# A Nanobody Loop on a NIPSNAP Family Protein

The target is a NIPSNAP family containing protein, or possibly one domain of it. The binder is a nanobody, a single antibody domain that reaches its target through three variable loops. Every structure and every verdict on binding below was computed, and none was measured at the bench.

Target sequence: MKTIQLRTYTIVDGEFDAFLEWWKEWMPRVRAAAGFGIEFAYAVRESNQFVWAVSIEGDEAAFLELESTYMASEGRAEAFAGVPQRVAVSKVGFVEALA

Starting nanobody sequence: QVQLVESGGGSVQAGGSLRLSCAASGNTSSISEVGWFRQAPGKEREGVAALRIDRGTTYYADSVKGRFTVSLDNAKNTVYLQMNSLKPEDTALYYCAAILKALTLGRLDPELYQYWGQGTQVTVSA

A model of the two together, with the target as the first chain:
């Protein structure tokens, strides 16, 4: 069983390229090390949005538990070191894959 | 670069009070906002209270307004959550979180917070 969480961000004006550089440098490695897979990641430049999905093999309860550990992890904290918070709006939720 | 440790959780009867502490260490001078969040089993993490460090501005979820108060002790790099008139529905794992160098306010949105503690359990019995 795979649980998938869709993440939709609107990025602060003028920060989009810097956000993408940071995300590419850190998130694939940090997420994988924590036990997450990345299903996709898309930059939607027309609307200044970044849309991506993370997953685990397990149910929602297992996902939320792993996420709680990840959110407080040293690996994640290192990724944010010296980096301003560039996400203006975030919408996150579990989704069902149809394809 | 920042570590957050929550403490002060425990069990209390409905109507009681608890005070949670969030001790910050590391590069604490860069913290721009601290928030308190909670997560009950099977539910998503939700915002409870937040404090903007530079202005002292506070934000509260409607469900806790008038009962919970967030405050700061600069000398100890510690943010407190005073919880009064506790209800069984306040039972949850409580987390503190921080934003460094914010370009926008986090307020009560957990997705906008960069650093998180491990949580402290609060249990309110009827």
């Amino acid at each position: 069983m795979k649980t998938i969480q869709l993440r939709t961000y609107t990025i602060v004006d003028g920060e989009f390229d810097a956000f993408l550089e940071w995300w590419k440098e850190w998130m694939p490695r940090v997420r994988a090390a924590a036990g997450f897979g990345i299903e996709f990641a898309y930059a939607v430049r027309e609307s200044n949005q970044f849309v991506w999905a993370v997953s685990i093999e397990g149910d929602e309860a297992a996902f939320l538990e792993l996420e709680s550990t990840y959110m407080a992890s040293e690996g994640r904290a290192e990724a944010f070191a010296g980096v301003p918070q560039r996400v203006a709006v975030s919408k996150v939720g579990f989704v069902e894959a149809l394809a | 670069q920042v570590q957050l440790v929550e403490s002060g959780g425990g069990s209390v009867q409905a109507g009681g009070s608890l005070r949670l502490s969030c001790a910050a260490s590391g590069n604490t001078s860069s913290i721009s906002e601290v928030g308190w969040f909670r997560q009950a089993p099977g539910k998503e993490r939700e915002g409870v209270a937040a404090l903007r460090i530079d202005r002292g501005t506070t934000y509260y979820a409607d469900s806790v307004k008038g009962r919970f108060t967030v405050s700061l002790d600069n000398a100890k790099n510690t943010v407190y959550l005073q919880m009064n008139s506790l209800k069984p529905e306040d039972t949850a794992l409580y987390y503190c979180a921080a934003i460094l160098k914010a370009l926008t306010l986090g307020r009560l949105d957990p997705e906008l917070y960069q650093y998180w503690g491990q949580g402290t359990q609060v249990t309110v019995s009827a």

Residues are numbered straight along each chain, not by an antibody scheme. In the starting model, the nanobody leaned on the target mostly through its third loop, CDR3, which includes binder residues 99 to 115. Binder Glu111 formed a salt bridge with target Arg7, though target Glu67 brought a like charge close. Binder Leu103 and Leu112 lay against target Pro84 and Val87, while Gln114 and Tyr115 reached the stretch from Arg76 to Gln85. Outside the loop, binder Arg45 and Tyr95 hydrogen-bonded to target Ser68, and Trp116 packed on Met71.

Each round tested one or more mutations on the parent, the best design so far.

## Round 1: leucine 103 to proline, threonine 104 to glycine, leucine 112 to phenylalanine

Together, leucine 103 to proline, threonine 104 to glycine and leucine 112 to phenylalanine were predicted to be a heavy loss for binding, and the parent stayed. In the parent, Leu103 packed on target Val12, Glu15 and Pro84, Thr104 on Ala88, and Leu112 on Val87. The variant gave no reliable placement, so its contacts cannot be read. Glycine has no side chain to replace threonine's packing, which may have contributed.

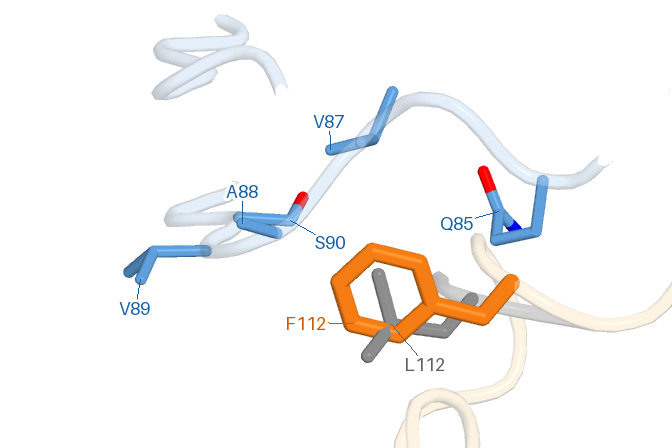
Leucine 112 to phenylalanine, with the old side chain in gray, the new one in orange and target residues Gln85, Val87, Ala88, Val89 and Ser90 in blue. These views use one predicted model apiece and draw its polar contacts as dashes; a bond that most other predictions lack is treated as absent in the text.

## Round 2: threonine 104 to leucine, glutamate 111 to glutamine, glutamine 114 to leucine

If we introduce threonine 104 to leucine, glutamate 111 to glutamine and glutamine 114 to leucine, what we will see is much looser predicted binding. The parent was kept. Its Glu111 held target Arg7 by a salt bridge, and its Gln114 side chain hydrogen-bonded to the backbone of target Val83. Glutamine carries no charge and leucine cannot form side-chain hydrogen bonds, so both anchors were probably forfeited. The model reached no trustworthy pose to confirm it.

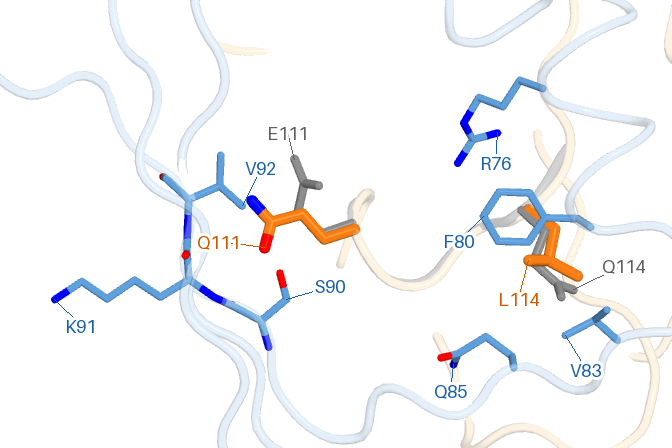
Glutamine 114 to leucine and glutamate 111 to glutamine, laid onto the earlier design's pose, near target residues Arg76, Phe80, Val83, Gln85, Ser90, Lys91 and Val92.

## Round 3: leucine 100 to methionine, tyrosine 113 to histidine, tyrosine 115 to phenylalanine

For leucine 100 to methionine, tyrosine 113 to histidine and tyrosine 115 to phenylalanine, the predicted affinity flag was sharply down, and the parent stood. Leu100 had only grazed target Pro84 and Gln85, and Tyr113 touched Arg76 through its backbone. Tyr115 packed on target Ala77 and Phe80, and its side chain hydrogen-bonded to Phe80's backbone. Phenylalanine lacks the hydroxyl for such a bond, a possible part of the cost, but the variant's position was too uncertain to check.

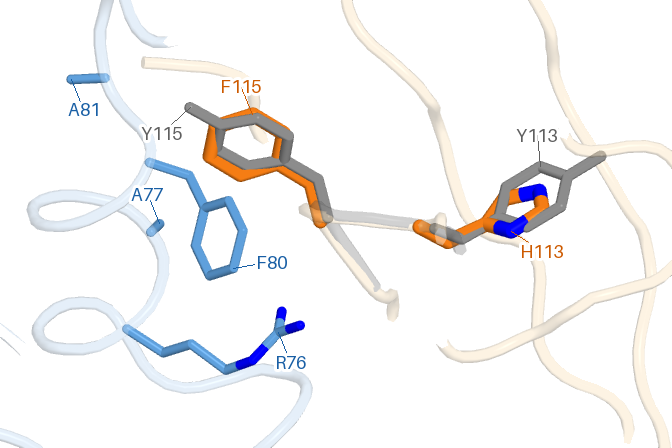
Tyrosine 115 to phenylalanine and tyrosine 113 to histidine, laid onto the earlier design's pose, near target residues Arg76, Ala77, Phe80 and Ala81.

## Round 4: isoleucine 99 to alanine, tyrosine 113 to aspartate

In this model, isoleucine 99 to alanine with tyrosine 113 to aspartate appeared to leave the binder far worse at binding the target, so neither mutation was carried forward. Ile99 had packed on target Gln85, and Tyr113 had offered a backbone hydrogen bond to Arg76. Alanine is smaller and would cover less of Gln85, though this pair cannot show which change mattered. No dependable arrangement emerged for the variant.

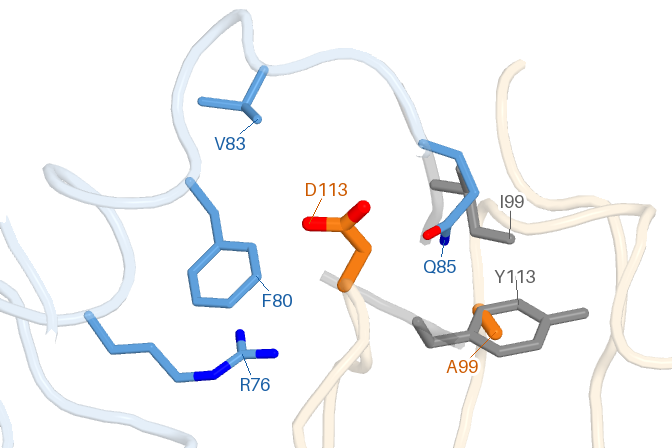
Tyrosine 113 to aspartate and isoleucine 99 to alanine, near target residues Arg76, Phe80, Val83 and Gln85.

## Round 5: leucine 100 to valine, leucine 105 to glycine, glutamate 111 to aspartate

The affinity of the variant with leucine 100 to valine, leucine 105 to glycine and glutamate 111 to aspartate, set against the parent, was predicted to come out ahead. All three mutations entered the new parent. Asp111 kept the salt bridge with target Arg7 but lost packing on Ser90, and target Glu67 was no longer a close like charge. Gly105, where leucine had made no steady contact, gained a backbone hydrogen bond to Gln85, as did Leu112. The shorter acid may have eased the repulsion, but the three changes cannot be separated.

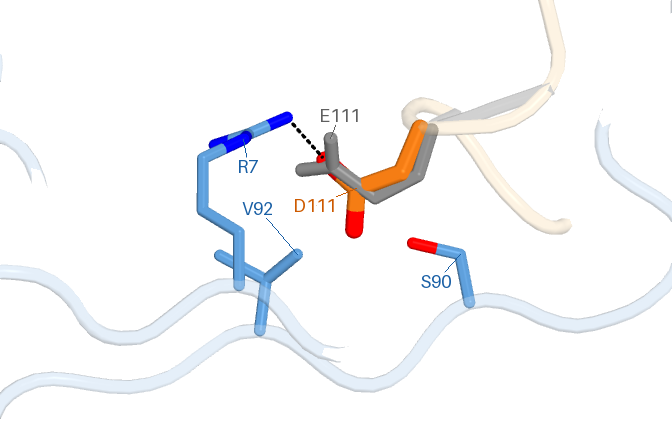
Glutamate 111 to aspartate, near target residues Arg7, Ser90 and Val92.

## Round 6: leucine 103 to asparagine, threonine 104 to isoleucine, leucine 112 to tyrosine

Leucine 103 to asparagine, threonine 104 to isoleucine and leucine 112 to tyrosine were, as a set, predicted to be a large loss for binding, and the parent remained. There, Leu103 packed on target Val12, Glu15 and Gln85, Thr104 bonded to Gln85 and packed on Ala88, and Leu112 packed on Val87. Polar asparagine is a weaker partner for Val12 than leucine, one possible cost. The new contacts stayed unresolved.

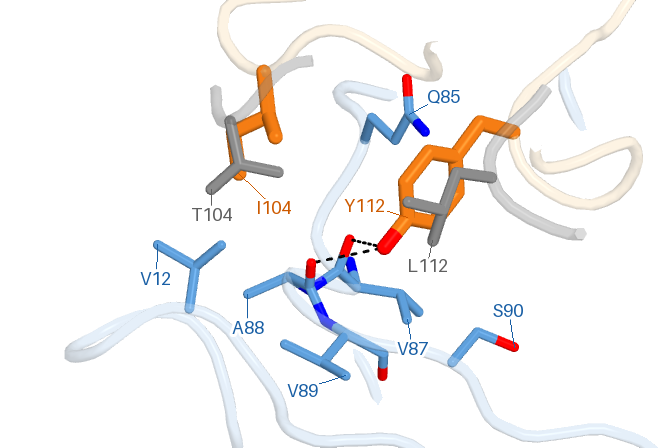
Leucine 112 to tyrosine and threonine 104 to isoleucine, near target residues Val12, Gln85, Val87, Ala88, Val89 and Ser90.

## Round 7: glutamine 114 to asparagine

If we introduce glutamine 114 to asparagine alone, what we will see is far looser predicted binding, and the parent was retained. Asn114 preserved the backbone bond to target Arg76, the side-chain bond to Val83's backbone and the packing on Phe80. It lost its packing on Gln85, and neighboring Tyr115 lost Phe80. Asparagine is shorter, which fits the missing contact, but these modest losses hardly account for so large a drop.

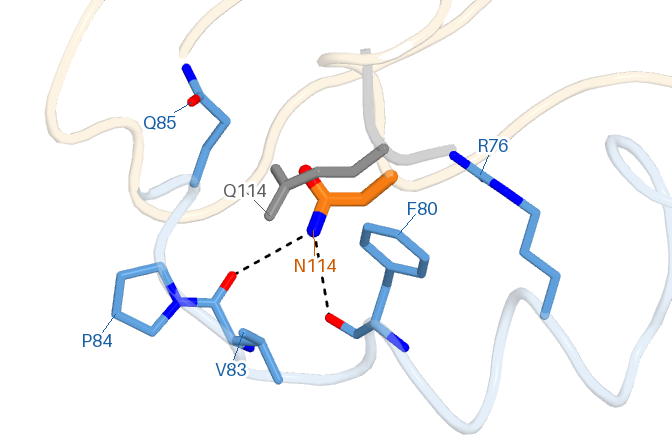
Glutamine 114 to asparagine, near target residues Arg76, Phe80, Val83, Pro84 and Gln85.

## Round 8: arginine 107 to threonine

For arginine 107 to threonine, a single mutation, the predicted affinity flag was strongly up, and the variant became the parent. Arg107 had made no steady contact, and Thr107 merely brushed target Gln85. The difference appeared elsewhere: Lys101 and Leu103 gained backbone bonds with Gln85, and Asp109 formed a salt bridge with target Arg7. In exchange, Gln1 lost Ala81, Arg45 lost Ser68 and Leu103 lost Val12. Replacing a long cation with a small neutral residue may have let the loop settle closer to the target's own arginines.

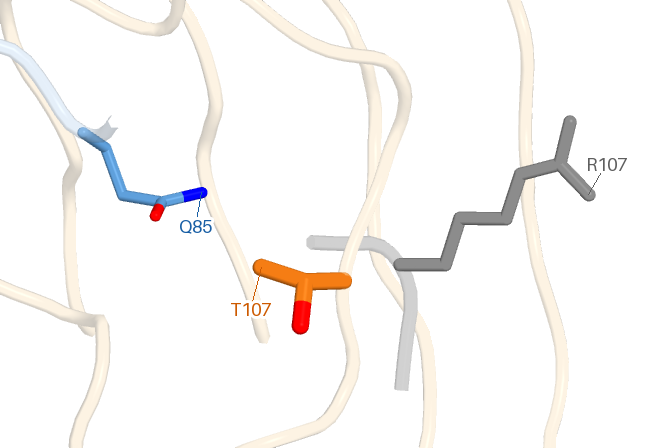
Arginine 107 to threonine, near target residue Gln85.

## Round 9: aspartate 111 to glutamine, tyrosine 113 to tryptophan, glutamine 114 to methionine

In this model, aspartate 111 to glutamine, tyrosine 113 to tryptophan and glutamine 114 to methionine appeared to leave the binder much worse at binding the target. The parent was unchanged. Its Asp111 formed salt bridges with target Arg7, Arg31 and Arg76, and its Gln114 side chain bonded to the backbones of Phe80 and Val83. Neutral glutamine cannot make those salt bridges, a likely contributor, although the variant never settled into a pose that could be trusted.

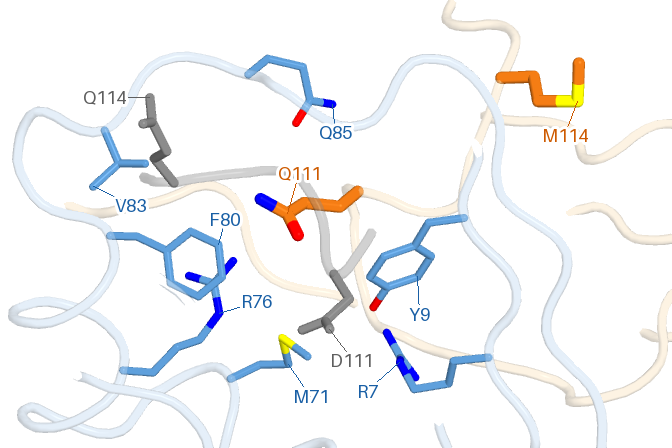
Aspartate 111 to glutamine and glutamine 114 to methionine, near target residues Arg7, Tyr9, Met71, Arg76, Phe80, Val83 and Gln85.

## Round 10: lysine 101 to asparagine, aspartate 109 to glutamate, leucine 112 to phenylalanine

The affinity of the variant with lysine 101 to asparagine, aspartate 109 to glutamate and leucine 112 to phenylalanine, set against the parent, was predicted to come out far behind, so the parent held. Phe112 actually spread over more of the target, adding Ala88, Val89 and Ser90. But Glu109 gave up the salt bridge with target Arg7 and the bond to Ser90, while Asn101 lost its backbone pairing with Gln85. The lost charge pairing probably outweighed the added packing.

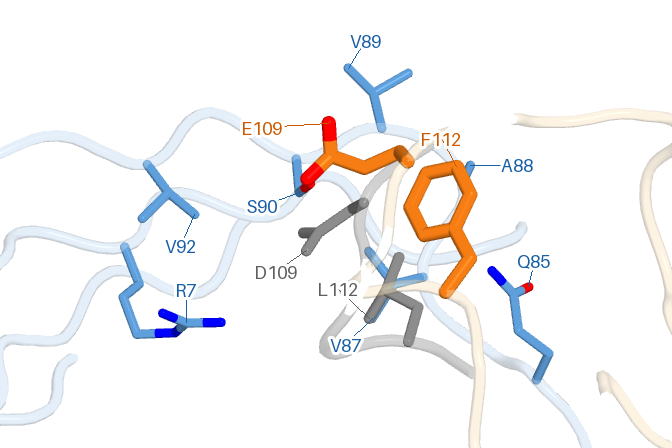
Leucine 112 to phenylalanine and aspartate 109 to glutamate, near target residues Arg7, Gln85, Val87, Ala88, Val89, Ser90 and Val92.

## Round 11: leucine 103 to proline

Leucine 103 to proline, tested alone, was predicted to be a severe loss for binding, and the parent stayed. Pro103 exchanged packing on target Glu15 and Pro84 for packing on Val12 and Gln85. The backbone bonds that residues 103 and 101 had shared with Gln85 disappeared, and Gln114 lost its bond to Phe80's backbone. Proline has no backbone N–H to donate, so weaker pairing along this edge is a plausible cost.

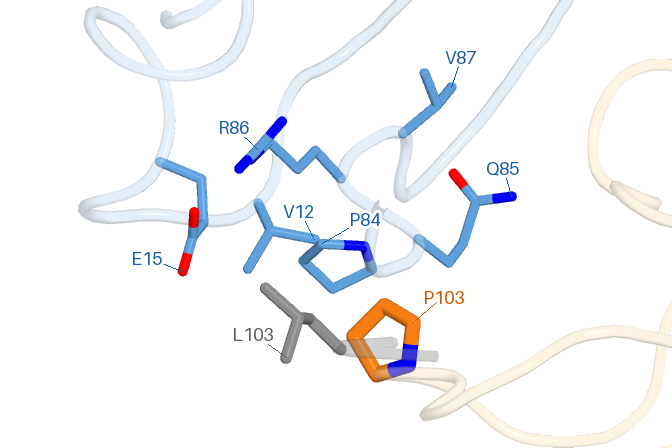
Leucine 103 to proline, near target residues Val12, Glu15, Pro84, Gln85, Arg86 and Val87.

## Round 12: lysine 101 to arginine, threonine 104 to leucine, tyrosine 113 to arginine

If we introduce lysine 101 to arginine, threonine 104 to leucine and tyrosine 113 to arginine, what we will see is much looser predicted binding. None was adopted. Yet Arg101 kept its packing on target Pro84 and its backbone pairing with Gln85, Leu104 added Val12 to its contact with Ala88, and Arg113 retained the backbone bond to Arg76. The contacts do not explain this result.

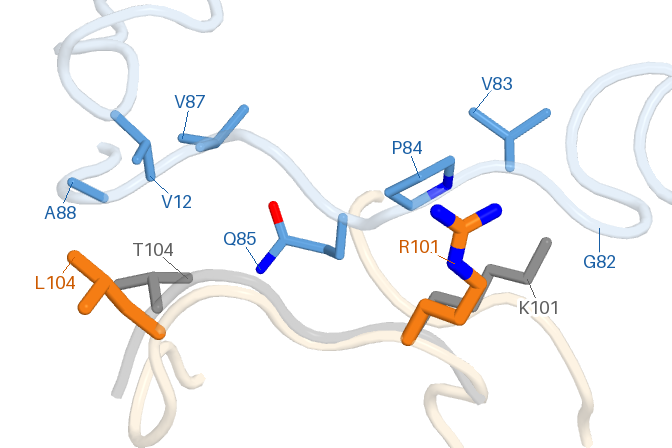
Lysine 101 to arginine and threonine 104 to leucine, near target residues Val12, Gly82, Val83, Pro84, Gln85, Val87 and Ala88.

## Round 13: isoleucine 53 to valine, leucine 103 to proline, glutamine 114 to asparagine

For isoleucine 53 to valine, leucine 103 to proline and glutamine 114 to asparagine, the predicted affinity flag was up, and all three joined the parent. Residue 53, in the second loop, CDR2, touched nothing steadily before or after. Pro103 packed on target Val12 and Gln85, and Asn114 kept its side-chain bonds to the backbones of Phe80 and Val83. Val100 took up backbone pairing with Gln85, and Tyr115 bonded to Gly82's backbone. These new bonds may have offset the pairing lost at residues 101 and 103. Since proline alone had failed on this same parent, the benefit belongs to the combination.

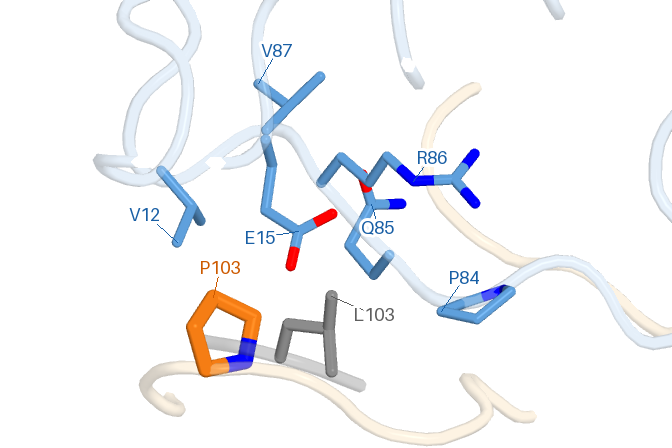
Leucine 103 to proline, near target residues Val12, Glu15, Pro84, Gln85, Arg86 and Val87.

## Round 14: lysine 101 to glutamine, aspartate 111 to glutamate

In this model, lysine 101 to glutamine with aspartate 111 to glutamate appeared to leave the binder better at binding the target, and both were carried into the new parent. Gln101 packed on target Pro84 just as lysine had. Glu111 gave up the salt bridge with Arg7 but kept those with Arg31 and Arg76, and it added packing and a hydrogen bond at Tyr70. Glutamate's longer side chain may explain that extra reach, though the pair's effects remain entangled.

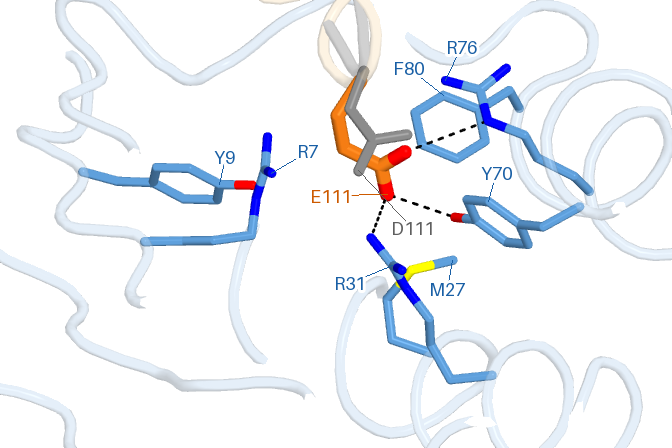
Aspartate 111 to glutamate, near target residues Arg7, Tyr9, Met27, Arg31, Tyr70, Arg76 and Phe80.

## Round 15: glutamine 101 to arginine, glutamate 111 to aspartate

The affinity of the variant with glutamine 101 to arginine and glutamate 111 to aspartate, set against the parent, was predicted to come out behind, and the parent was kept. Arg101 still packed on target Pro84. Asp111 regained the salt bridge with Arg7 but lost Tyr70, while Glu44 lost its packing on Phe94. The shorter acid's missing contact with Tyr70 is a reasonable suspect, but arginine 101 could also have contributed.

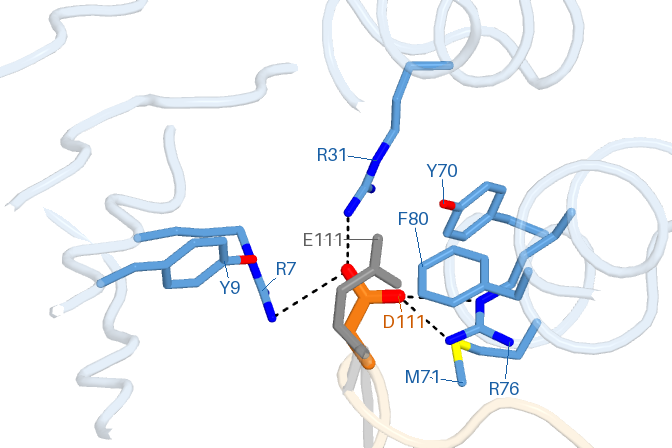
Glutamate 111 to aspartate, near target residues Arg7, Tyr9, Arg31, Tyr70, Met71, Arg76 and Phe80.

## Round 16: leucine 112 to arginine, tyrosine 113 to arginine, tyrosine 115 to methionine

Leucine 112 to arginine, tyrosine 113 to arginine and tyrosine 115 to methionine were jointly predicted to be a steep loss for binding, leaving the parent in place. Its Leu112 packed on target Gln85 and Val87, and its Tyr115 packed on Ala81 and bonded to Gly82's backbone. A charged arginine suits Val87 poorly, which may have hurt. The model offered no firm geometry for the replacements.

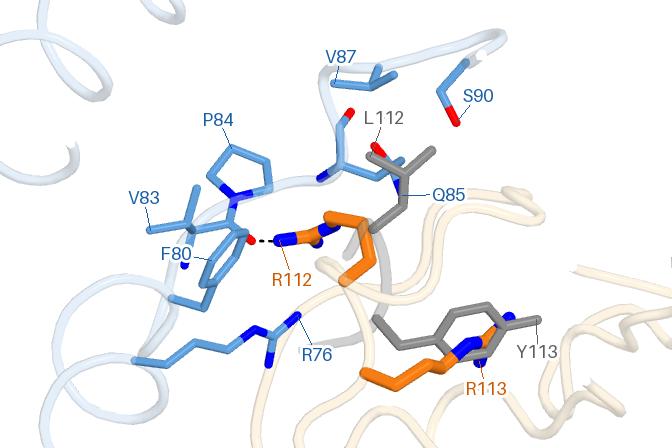
Leucine 112 to arginine and tyrosine 113 to arginine, near target residues Arg76, Phe80, Val83, Pro84, Gln85, Val87 and Ser90.

## Round 17: aspartate 109 to glutamate, tyrosine 113 to isoleucine

If we introduce aspartate 109 to glutamate and tyrosine 113 to isoleucine, what we will see is far looser predicted binding, so the parent stayed. Asp109 had paired with target Arg7 and bonded to Ser90, whereas Glu109 held neither. Ile113 kept the backbone bond to Arg76. Losing the salt bridge is the clearest candidate cause, although both mutations came together.

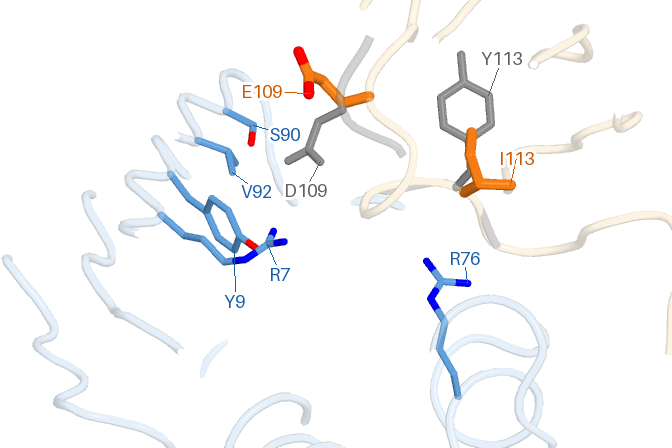
Aspartate 109 to glutamate and tyrosine 113 to isoleucine, near target residues Arg7, Tyr9, Arg76, Ser90 and Val92.

## Round 18: proline 103 to leucine, glutamate 111 to aspartate, leucine 112 to phenylalanine

For proline 103 to leucine, glutamate 111 to aspartate and leucine 112 to phenylalanine, the predicted affinity flag was steeply down, and the parent remained. Leu103 moved from target Val12, Gln85 and Ala88 to Glu15 and Pro84. Asp111 lost Tyr70 and the salt bridge with Arg76, though it gained Arg7 and Tyr9. Phe112 added Tyr9. Weaker charge pairing at Arg76 may have counted, but the trade was mixed and no one change can be blamed.

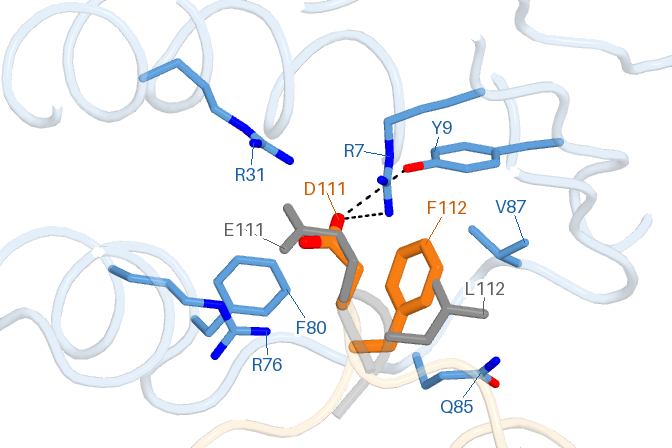
Glutamate 111 to aspartate and leucine 112 to phenylalanine, near target residues Arg7, Tyr9, Arg31, Arg76, Phe80, Gln85 and Val87.

## Round 19: tyrosine 113 to aspartate

In this model, tyrosine 113 to aspartate, on its own, appeared to leave the binder far worse at binding the target, and the parent was not replaced. Tyr113's recorded contact was a backbone bond to target Arg76, which gives no clear reason why its side chain should matter so much. The variant's own pose was too uncertain to supply one.

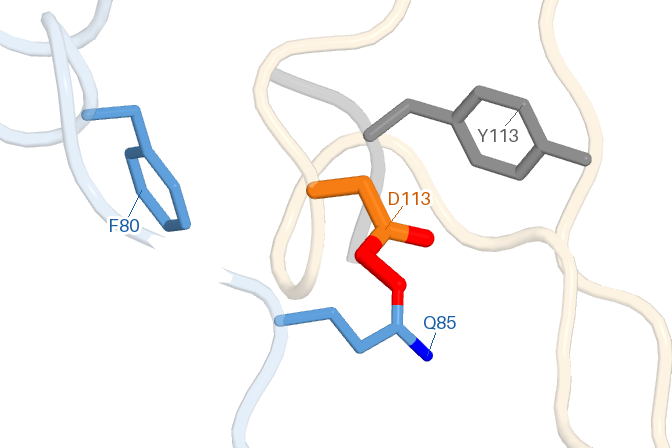
Tyrosine 113 to aspartate, near target residues Phe80 and Gln85.

## The final design

The parent set in Round 14 was the overall best, predicted to bind far better than the start. It differs from the start by valine 53, valine 100, glutamine 101, proline 103, glycine 105, threonine 107 and asparagine 114. Residue 111 ended as the glutamate it began as.

Final nanobody sequence: QVQLVESGGGSVQAGGSLRLSCAASGNTSSISEVGWFRQAPGKEREGVAALRVDRGTTYYADSVKGRFTVSLDNAKNTVYLQMNSLKPEDTALYYCAAIVQAPTGGTLDPELYNYWGQGTQVTVSA

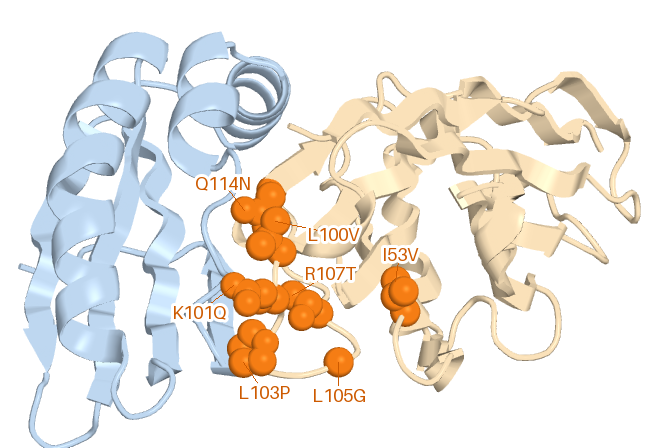
The whole final complex, with the target in pale blue, the binder in pale orange and the side chains that differ from the start as orange spheres.

## What this target wants from a binder

The predictions favor acids facing the target's arginines. At binder position 111, glutamate served best in the final setting, reaching Arg31, Arg76 and Tyr70; aspartate had helped in an earlier one, and neutral glutamine fell in both its trials, always in company. At 109, aspartate suited Arg7 and Ser90, while glutamate, one carbon longer, lost the salt bridge in both its trials.

Around target Gln85 and Val87, they favor leucine at 112. Phenylalanine, tyrosine and arginine all accompanied large losses, even when phenylalanine touched more surface. Threonine at 104 was likewise never replaced successfully, but neither position was tested alone.

Near Phe80 to Val83, a polar side chain at 114 and tyrosine at 115 look preferable to greasy substitutes. Tyrosine 113 is best left alone: aspartate failed there by itself, for reasons the contacts do not reveal.

Context matters too. Proline 103 and asparagine 114 each failed alone, then succeeded together alongside valine 53. The clearest single lesson is at 107, where the predictions favor small, neutral threonine over a long cation that makes no steady contact.